# Designing a nanobody against an HTH luxR-type protein

The target is an HTH luxR-type domain-containing protein from Dactylosporangium.

Target sequence: MPDAEMTLIVRLLVEGAQDREIADRLHLGLRTVERRIGCTMTQYGLRNRFQLGALALHLGWLDGHDITRLIQTQQAN

Starting nanobody, numbered sequentially along the chain: QVQLVETGGGLVQPGGSLRLSCTASGFTFDIDYMTWYRQAPGKQRELVAVIIVASGRTNYTDSVRGRFTISRDNTKNMVYLQMNSLKPEDTAVYYCNVNSTSSWGQGTQVTVSS

Here is the predicted structure of the unmutated complex.
Amino acid sequence: MPDAEMTLIVRLLVEGAQDREIADRLHLGLRTVERRIGCTMTQYGLRNRFQLGALALHLGWLDGHDITRLIQTQQAN
Amino acid sequence: QVQLVETGGGLVQPGGSLRLSCTASGFTFDIDYMTWYRQAPGKQRELVAVIIVASGRTNYTDSVRGRFTISRDNTKNMVYLQMNSLKPEDTAVYYCNVNSTSSWGQGTQVTVSS
């Protein structure tokens, strides 16, 4: 299961944020964000971040309501 | 502008409990998630807990899992942190946030000392 930090990293990735934006918003170093994502991808044998998003949904780190809201937030532009 | 007001801090003995409260106002966006952070002297601010508003799911940093509980008021815009089994290493200023905005309140001091 993810901790609070990784939970928010994944949500912001799905929202479309780049790593530096994630780091700034969560008060993390850029290197920390990159390392957290990379370690998770290695742990699950993932080759790209699209697979990380799919895995997060499959494992229940996110659900359909999360995805719907994140898409609507982007469209509100 | 987003305005965040934290209350409920204080001085407690190890093993004690405190309940923090936060009121959020001054915004028009829908809240997706609410968070608690803490910052001890000389350390970076760290994320402690998150609650996802739509689902009610919660997650924590490992050092507080099983001891702290984040919750929110059904009337929205309020978030709480129930802190049990407090340890000296929990001593910090605690801050809330909503949707990871760049706005911060003054925080509330929690001091755990024997």

Every structure and effect described here is computed rather than measured, and rests on how favorable the interface looks in a predicted complex.

## The central contacts and CDR3

The starting nanobody is the first template, the best design so far. Mutant 1 is D30P+V50K+R57Y+S100T. D30 in CDR1 grazes target R69, V50 in CDR2 packs against target A4, T7 and L8, R57 forms salt bridges with target D63 and D66, and S100 in CDR3 rests on target R25. By the model, this mutant is far less likely to bind. No reliable pose emerges, though a lysine in a largely nonpolar patch and the removal of salt bridges are plausible causes.

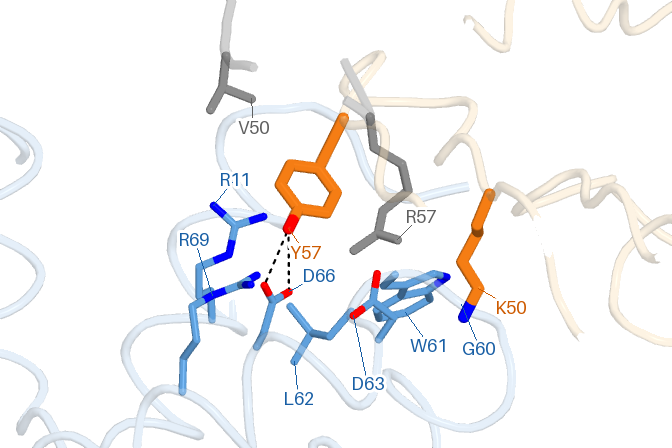
R57Y and V50K with target R11, D63, D66 and neighbors; in close-ups, old side chains are gray, new ones orange and target residues blue. In every panel, a dashed line is a polar contact in that particular model; some don't hold up in repeat predictions, and the text doesn't count them.

Mutant 2 is I52F+N99D. I52 in CDR2 packs against target R11, and N99 in CDR3 has a backbone hydrogen bond with target R25. The modelled interface improves, and this mutant becomes the template. D99 keeps that bond, while F52 spreads across target T7, L8, R11 and D66. Nearby, binder S55 gains packing on target D63 and hydrogen bonds to D66. The ring probably fills space that isoleucine leaves empty, although the substitutions are not tested separately.

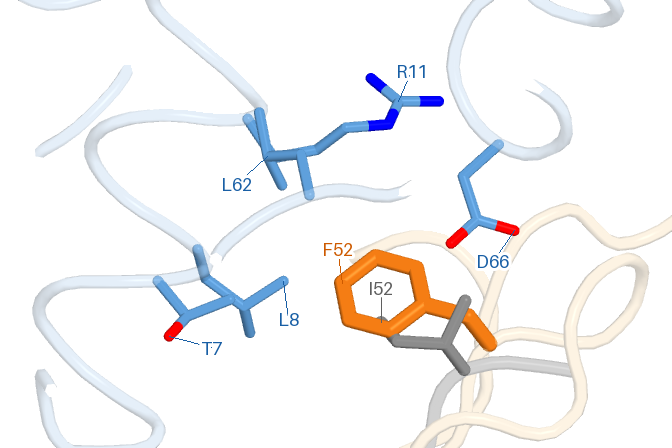
I52F with target T7, L8, R11, L62 and D66.

Mutant 3, Y33A+S100D, changes the CDR1 tyrosine lying on target L8 and the serine against target R25. The pair is predicted to be strongly deleterious. D100 makes a salt bridge with R25, but A33 has no stable contact, and binder F52 and S55 lose contacts with target D66. A new charge pair apparently cannot make up for the lost aromatic packing.

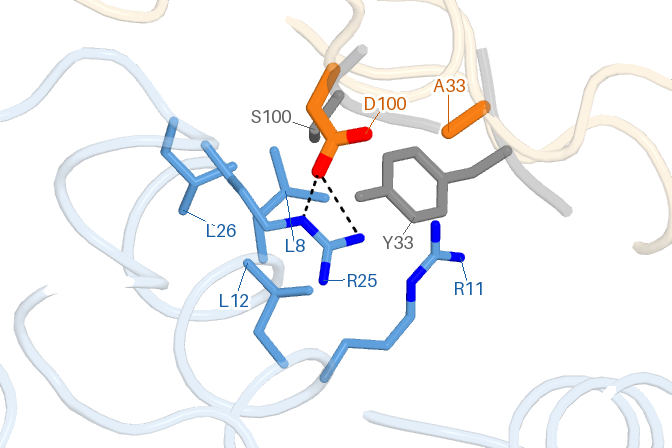
S100D and Y33A with target L8, R11, L12, R25 and L26.

## CDR1 and CDR2 around target D66 and R69

In mutant 4, I31V+F52I, the outgoing residues are I31, which has a backbone hydrogen bond with target R69, and the central F52. The modelled interface deteriorates. V31 preserves the bond, but I52 reaches only target R11, and binder A54 and S55 lose contacts with target H65, D63 and D66. This largely mirrors mutant 2 and suggests that the ring helps seat the whole loop.

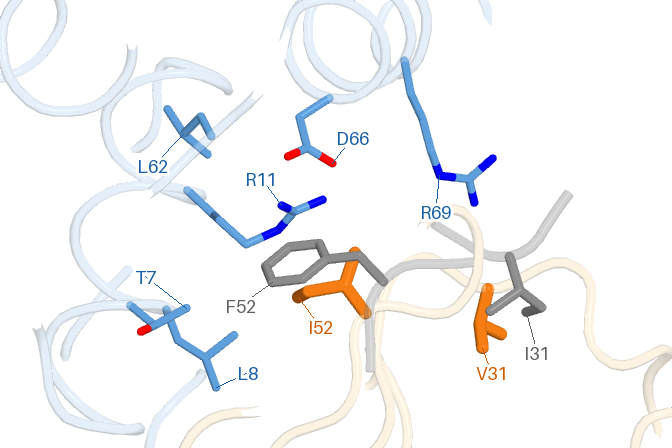
F52I and I31V with target T7, L8, R11, D66 and R69.

Mutant 5 is I31Y+D32Y+F52Q+N59T. Besides I31 and F52, it replaces D32, which forms salt bridges with target R11 and R69, and N59 in CDR2, which hydrogen bonds to target T7 and the backbone of P2 and A4. Predicted binding becomes far less likely. Y31 gains packing on target H65, T68, R69 and Q72, but Y32 and Q52 make only glancing contacts, and T59 packs without the hydrogen bonds. Added surface at the edge seems a poor trade for these interactions.

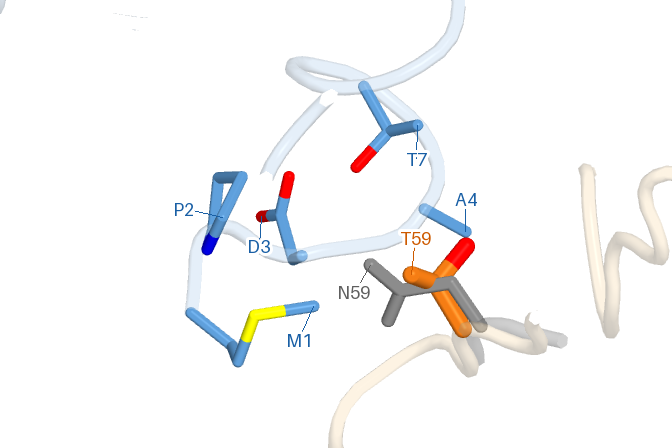
N59T with target M1, P2, D3, A4 and T7.

Mutant 6, A54S+R57A, stays within CDR2. In the template, A54 packs against target H65, while R57 lies on target D63 and hydrogen bonds to the backbone of G60. The effect is predicted to be deleterious. S54 only brushes H65, A57 has no stable contact, and binder S55 loses its hydrogen bonds to target D66. Binder D32 also sits close to D66, a like charge. Removing the long arginine may loosen the loop, though S54 could contribute.

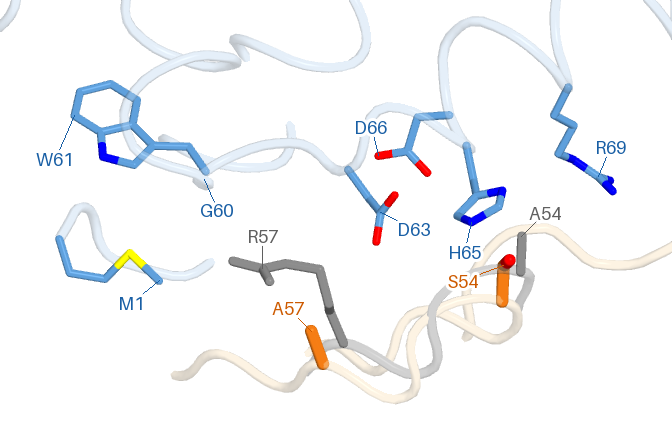
R57A and A54S with target G60, D63, H65 and D66.

Mutant 7 is D30T+I31P+F52N+A54G. It alters both CDR1 residues beside target R69, the ring over target T7, L8, R11 and D66, and the alanine on target H65. The modelled interface deteriorates sharply. T30, P31 and G54 barely reach the target. N52 hydrogen bonds to R11 and packs on D66 but leaves T7 and L8, so a small amide is probably a poor stand-in for the ring.

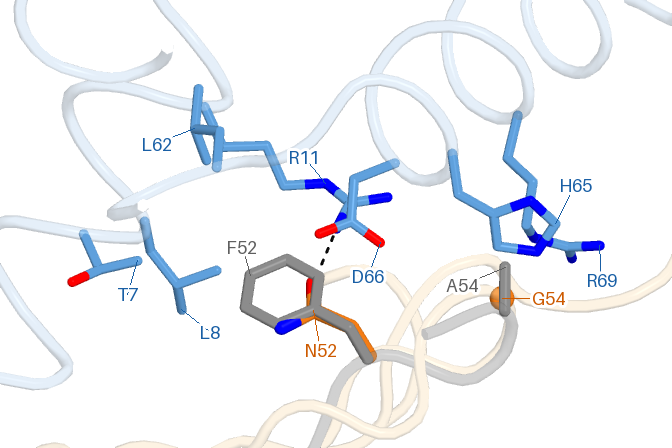
F52N and A54G with target T7, L8, R11, H65 and D66.

Mutant 8, D32G+F52N+N59F+S100R, replaces the salt-bridging D32, the central F52, the hydrogen-bonding N59 and the serine on target R25. The model makes it much less likely to bind and finds no dependable pose. Several anchors change at once, and an arginine is introduced where it could repel R25, so no single cause can be assigned.

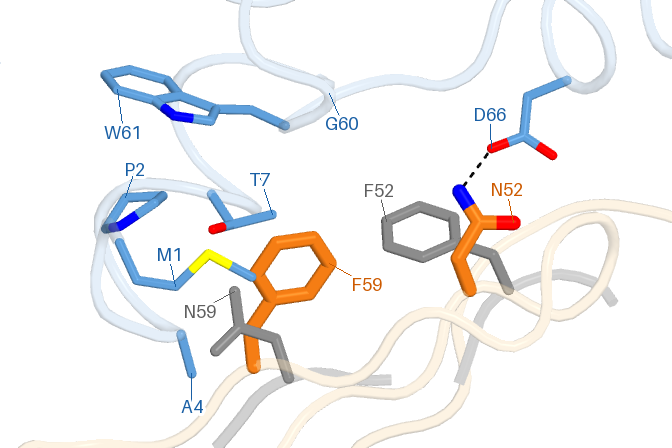
N59F and F52N with target P2, A4, T7 and D66.

## The CDR1 and CDR3 edges

Mutant 9 is D30T+I31P. D30 only grazes target R69, while I31 has a backbone hydrogen bond with it. The pair is predicted to be beneficial and is carried into the template. The backbone bond shifts to T30, P31 makes slight contact, and binder Y33 gains packing on target R11. Proline restricts the backbone and may settle the loop. Both substitutions were in mutant 7, which points to F52N, A54G or both as the problem there.

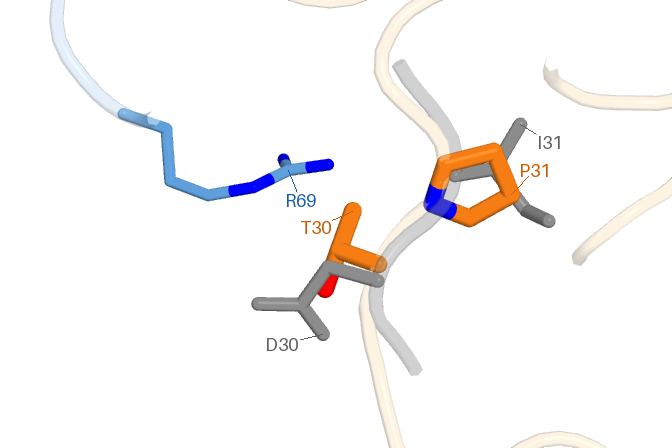
D30T and I31P with target R69.

Mutant 10, T28S+P31I, changes a CDR1 threonine with no stable target contact and the proline that skims target R69. By the model, it is less likely to bind. Neither new residue holds a contact, so the contacts explain little; a change in loop shape is possible.

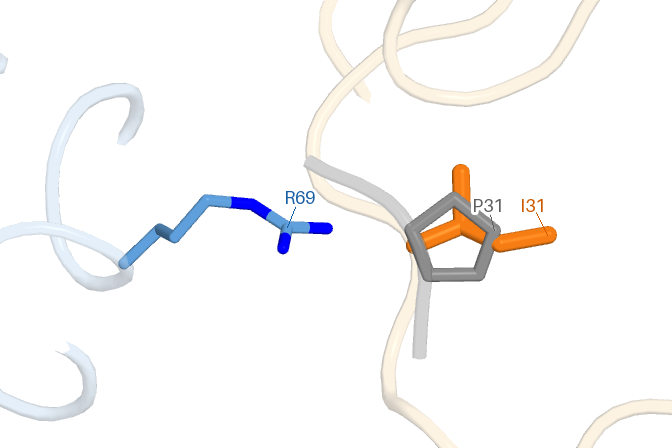
P31I with target R69.

Mutant 11, P31I+T101S, pairs the same proline replacement with a change at T101, a CDR3 residue without a stable contact. The modelled interface deteriorates. S101 gains a backbone hydrogen bond with target H27, and framework Y37 engages target L26 and H27. However, I31 has no lasting contact, and binder Y33, R45 and A54 lose packing on target R11, H27 and H65, respectively. The losses presumably outweigh the gains.

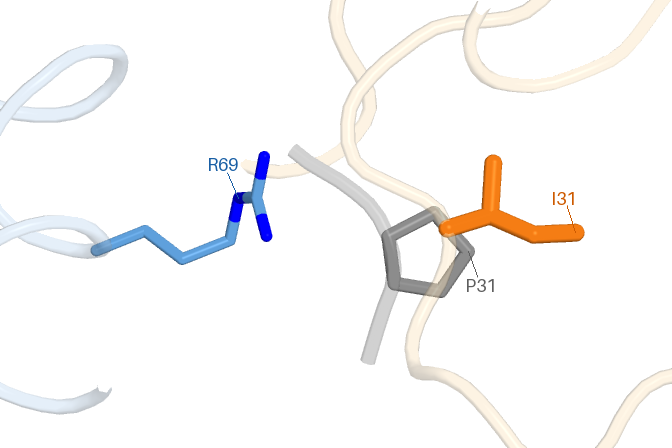
P31I with target R69.

Mutant 12 is T30D+D99N. T30 and D99 have backbone hydrogen bonds with target R69 and R25, respectively. The prediction is neutral, and the template stays. D30 now just brushes R69, while N99 keeps the bond to R25. Charge at position 99 seems to matter little, which supports I52F as the useful part of mutant 2.

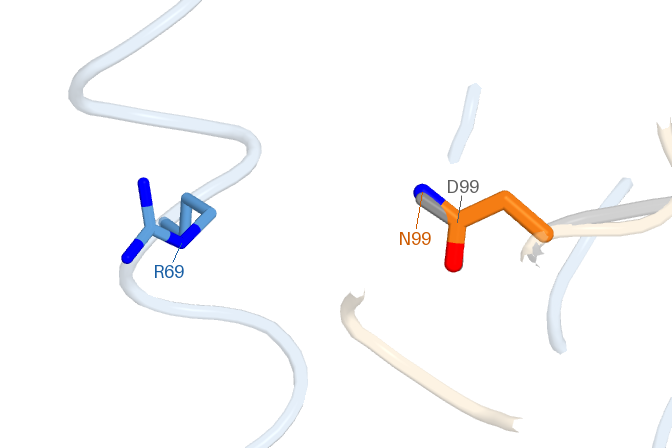
D99N, with target R69 also shown.

Mutant 13, T28S+T30D, replaces the noncontacting T28 and the threonine bonded to target R69. The modelled interface is essentially unchanged, so the template is retained. S28 makes no stable contact, and D30 trades the backbone bond for a salt bridge with R69. This edge appears to tolerate either interaction.

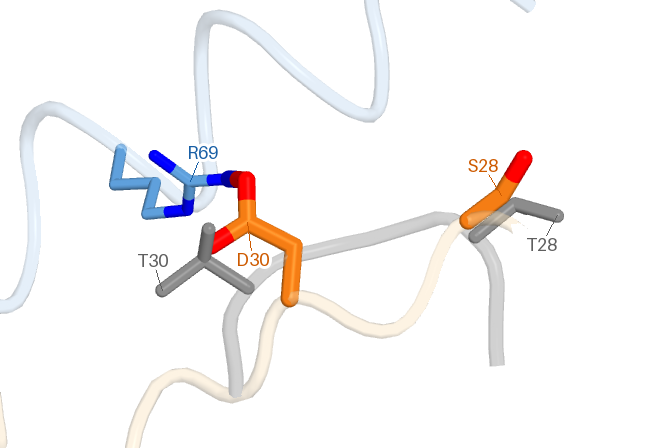
T30D and T28S with target R69.

## The A4 and L8 patch and the flanking loops

Mutant 14 is T30Q+V50F. T30 bonds to target R69, and V50 packs against target A4 and L8. This combination is predicted to be strongly deleterious. Q30 keeps the backbone bond, and F50 adds contact with target T7. Meanwhile binder F52 loses T7, Y33 loses target R11, and N59 loses its bond to the target A4 backbone. A second ring probably crowds its neighbors.

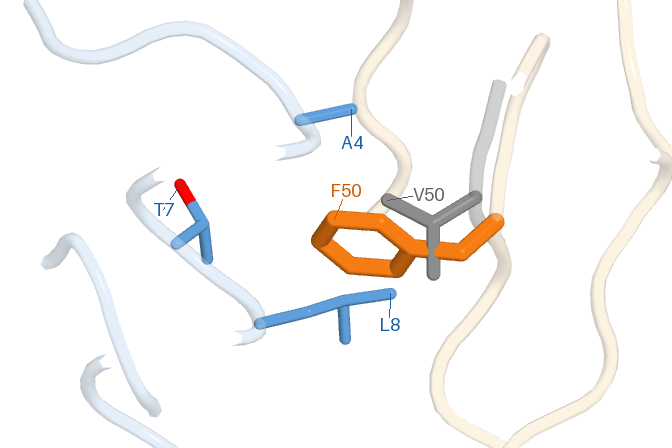
V50F with target A4, T7 and L8.

Mutant 15 is T28S+P31I+D99N+T101S. T28 and T101 lack stable contacts, P31 skims target R69, and D99 has its backbone bond with target R25. The model rates this mutant more likely to bind, and it becomes the template. N99 keeps the bond, and the other new residues make no stable contact. Binder Y37 gains packing on target H27, while T30 loses its bond to R69. These small shifts do not explain the gain. Each substitution appeared earlier in a neutral or deleterious mutant, so their effects seem to depend on context, and proline at 31 is not required.

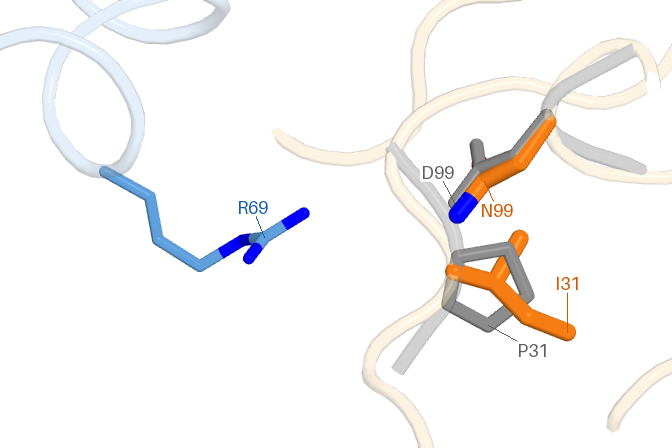
D99N and P31I, with target R69 shown.

## CDR2 against target H65 and D66

Mutant 16 is F52Y+A54S. F52 covers target T7, L8, R11 and D66, while A54 now packs on target H65 and D66 and has a backbone hydrogen bond with D66. The modelled interface deteriorates greatly. Y52 hydrogen bonds to T7 and stays on L8 but loses R11 and D66. S54 keeps H65 and bonds to target R69, but also leaves D66. The added hydroxyls may draw the loop out of position, though their effects cannot be separated.

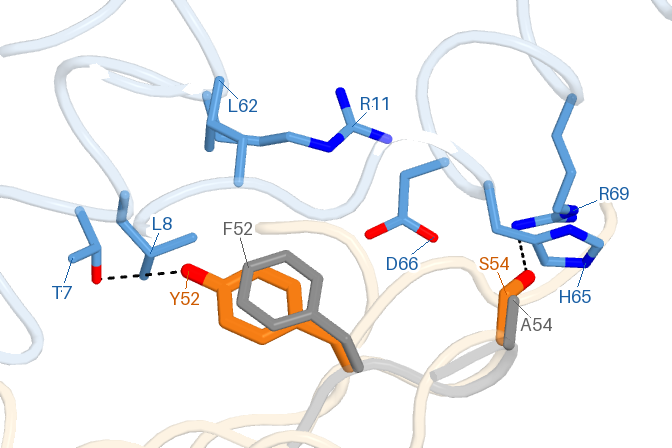
F52Y and A54S with target T7, L8, R11, H65, D66 and R69.

Mutant 17, A54R+S55Q, replaces that same alanine and the serine that packs on target D63 and hydrogen bonds to D66. By the model, binding is far less likely. R54 packs on and bonds to target H65, and Q55 stays on D63, but both lose D66, as does binder F52. Binder D32 also comes near the like charge of target E15. Long side chains probably keep the loop from approaching D66 closely.

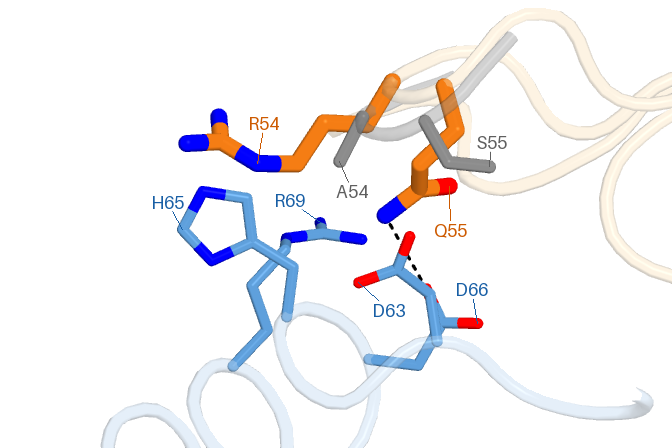
A54R and S55Q with target D63, H65, D66 and R69.

## What the predictions favor

Mutant 15 is the best design overall. It differs from the start by T28S+D30T+I52F+T101S and, with a confidently predicted interface, is far more likely to bind by the model.

Final sequence: QVQLVETGGGLVQPGGSLRLSCTASGFSFTIDYMTWYRQAPGKQRELVAVIFVASGRTNYTDSVRGRFTISRDNTKNMVYLQMNSLKPEDTAVYYCNVNSSSSWGQGTQVTVSS

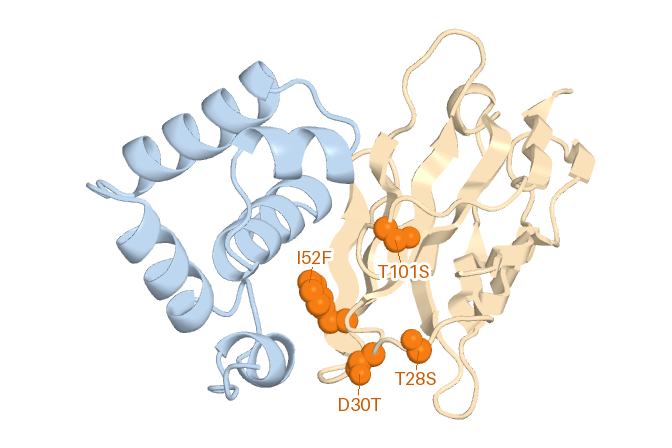
The final complex, with the target pale blue, the binder pale orange and side chains that differ from the start as orange spheres.

The predictions favor nonpolar packing on the target helix bearing A4, T7, L8 and R11. Phenylalanine at binder position 52 has the best support, since every mutant replacing it fares worse. Around it sit Y33, a compact V50 and framework L47, which is never varied.

Polar contacts surround this core. The favored designs keep an acidic D32 between target R11 and R69, small A54 and S55 against target H65, D63 and D66, a long R57 reaching target G60 and D63, and N59 hydrogen bonding near the target's N-terminus. CDR3 meets target R25 through N99 and S100, while framework Y37, R45 and W104 pack on target H27. Positions 28, 30, 31, 99 and 101 appear more adaptable, depending on their combination.

The predictions argue against charge or bulk at 50, polar replacements at 52, long side chains at 54 and 55, and giving up the side chains at 32, 33, 57 and 59. Because substitutions always come in groups, these preferences are inferences. Repeatedly, a new salt bridge or hydrogen bond fails to help when the central packing or the hold on target D66 is lost.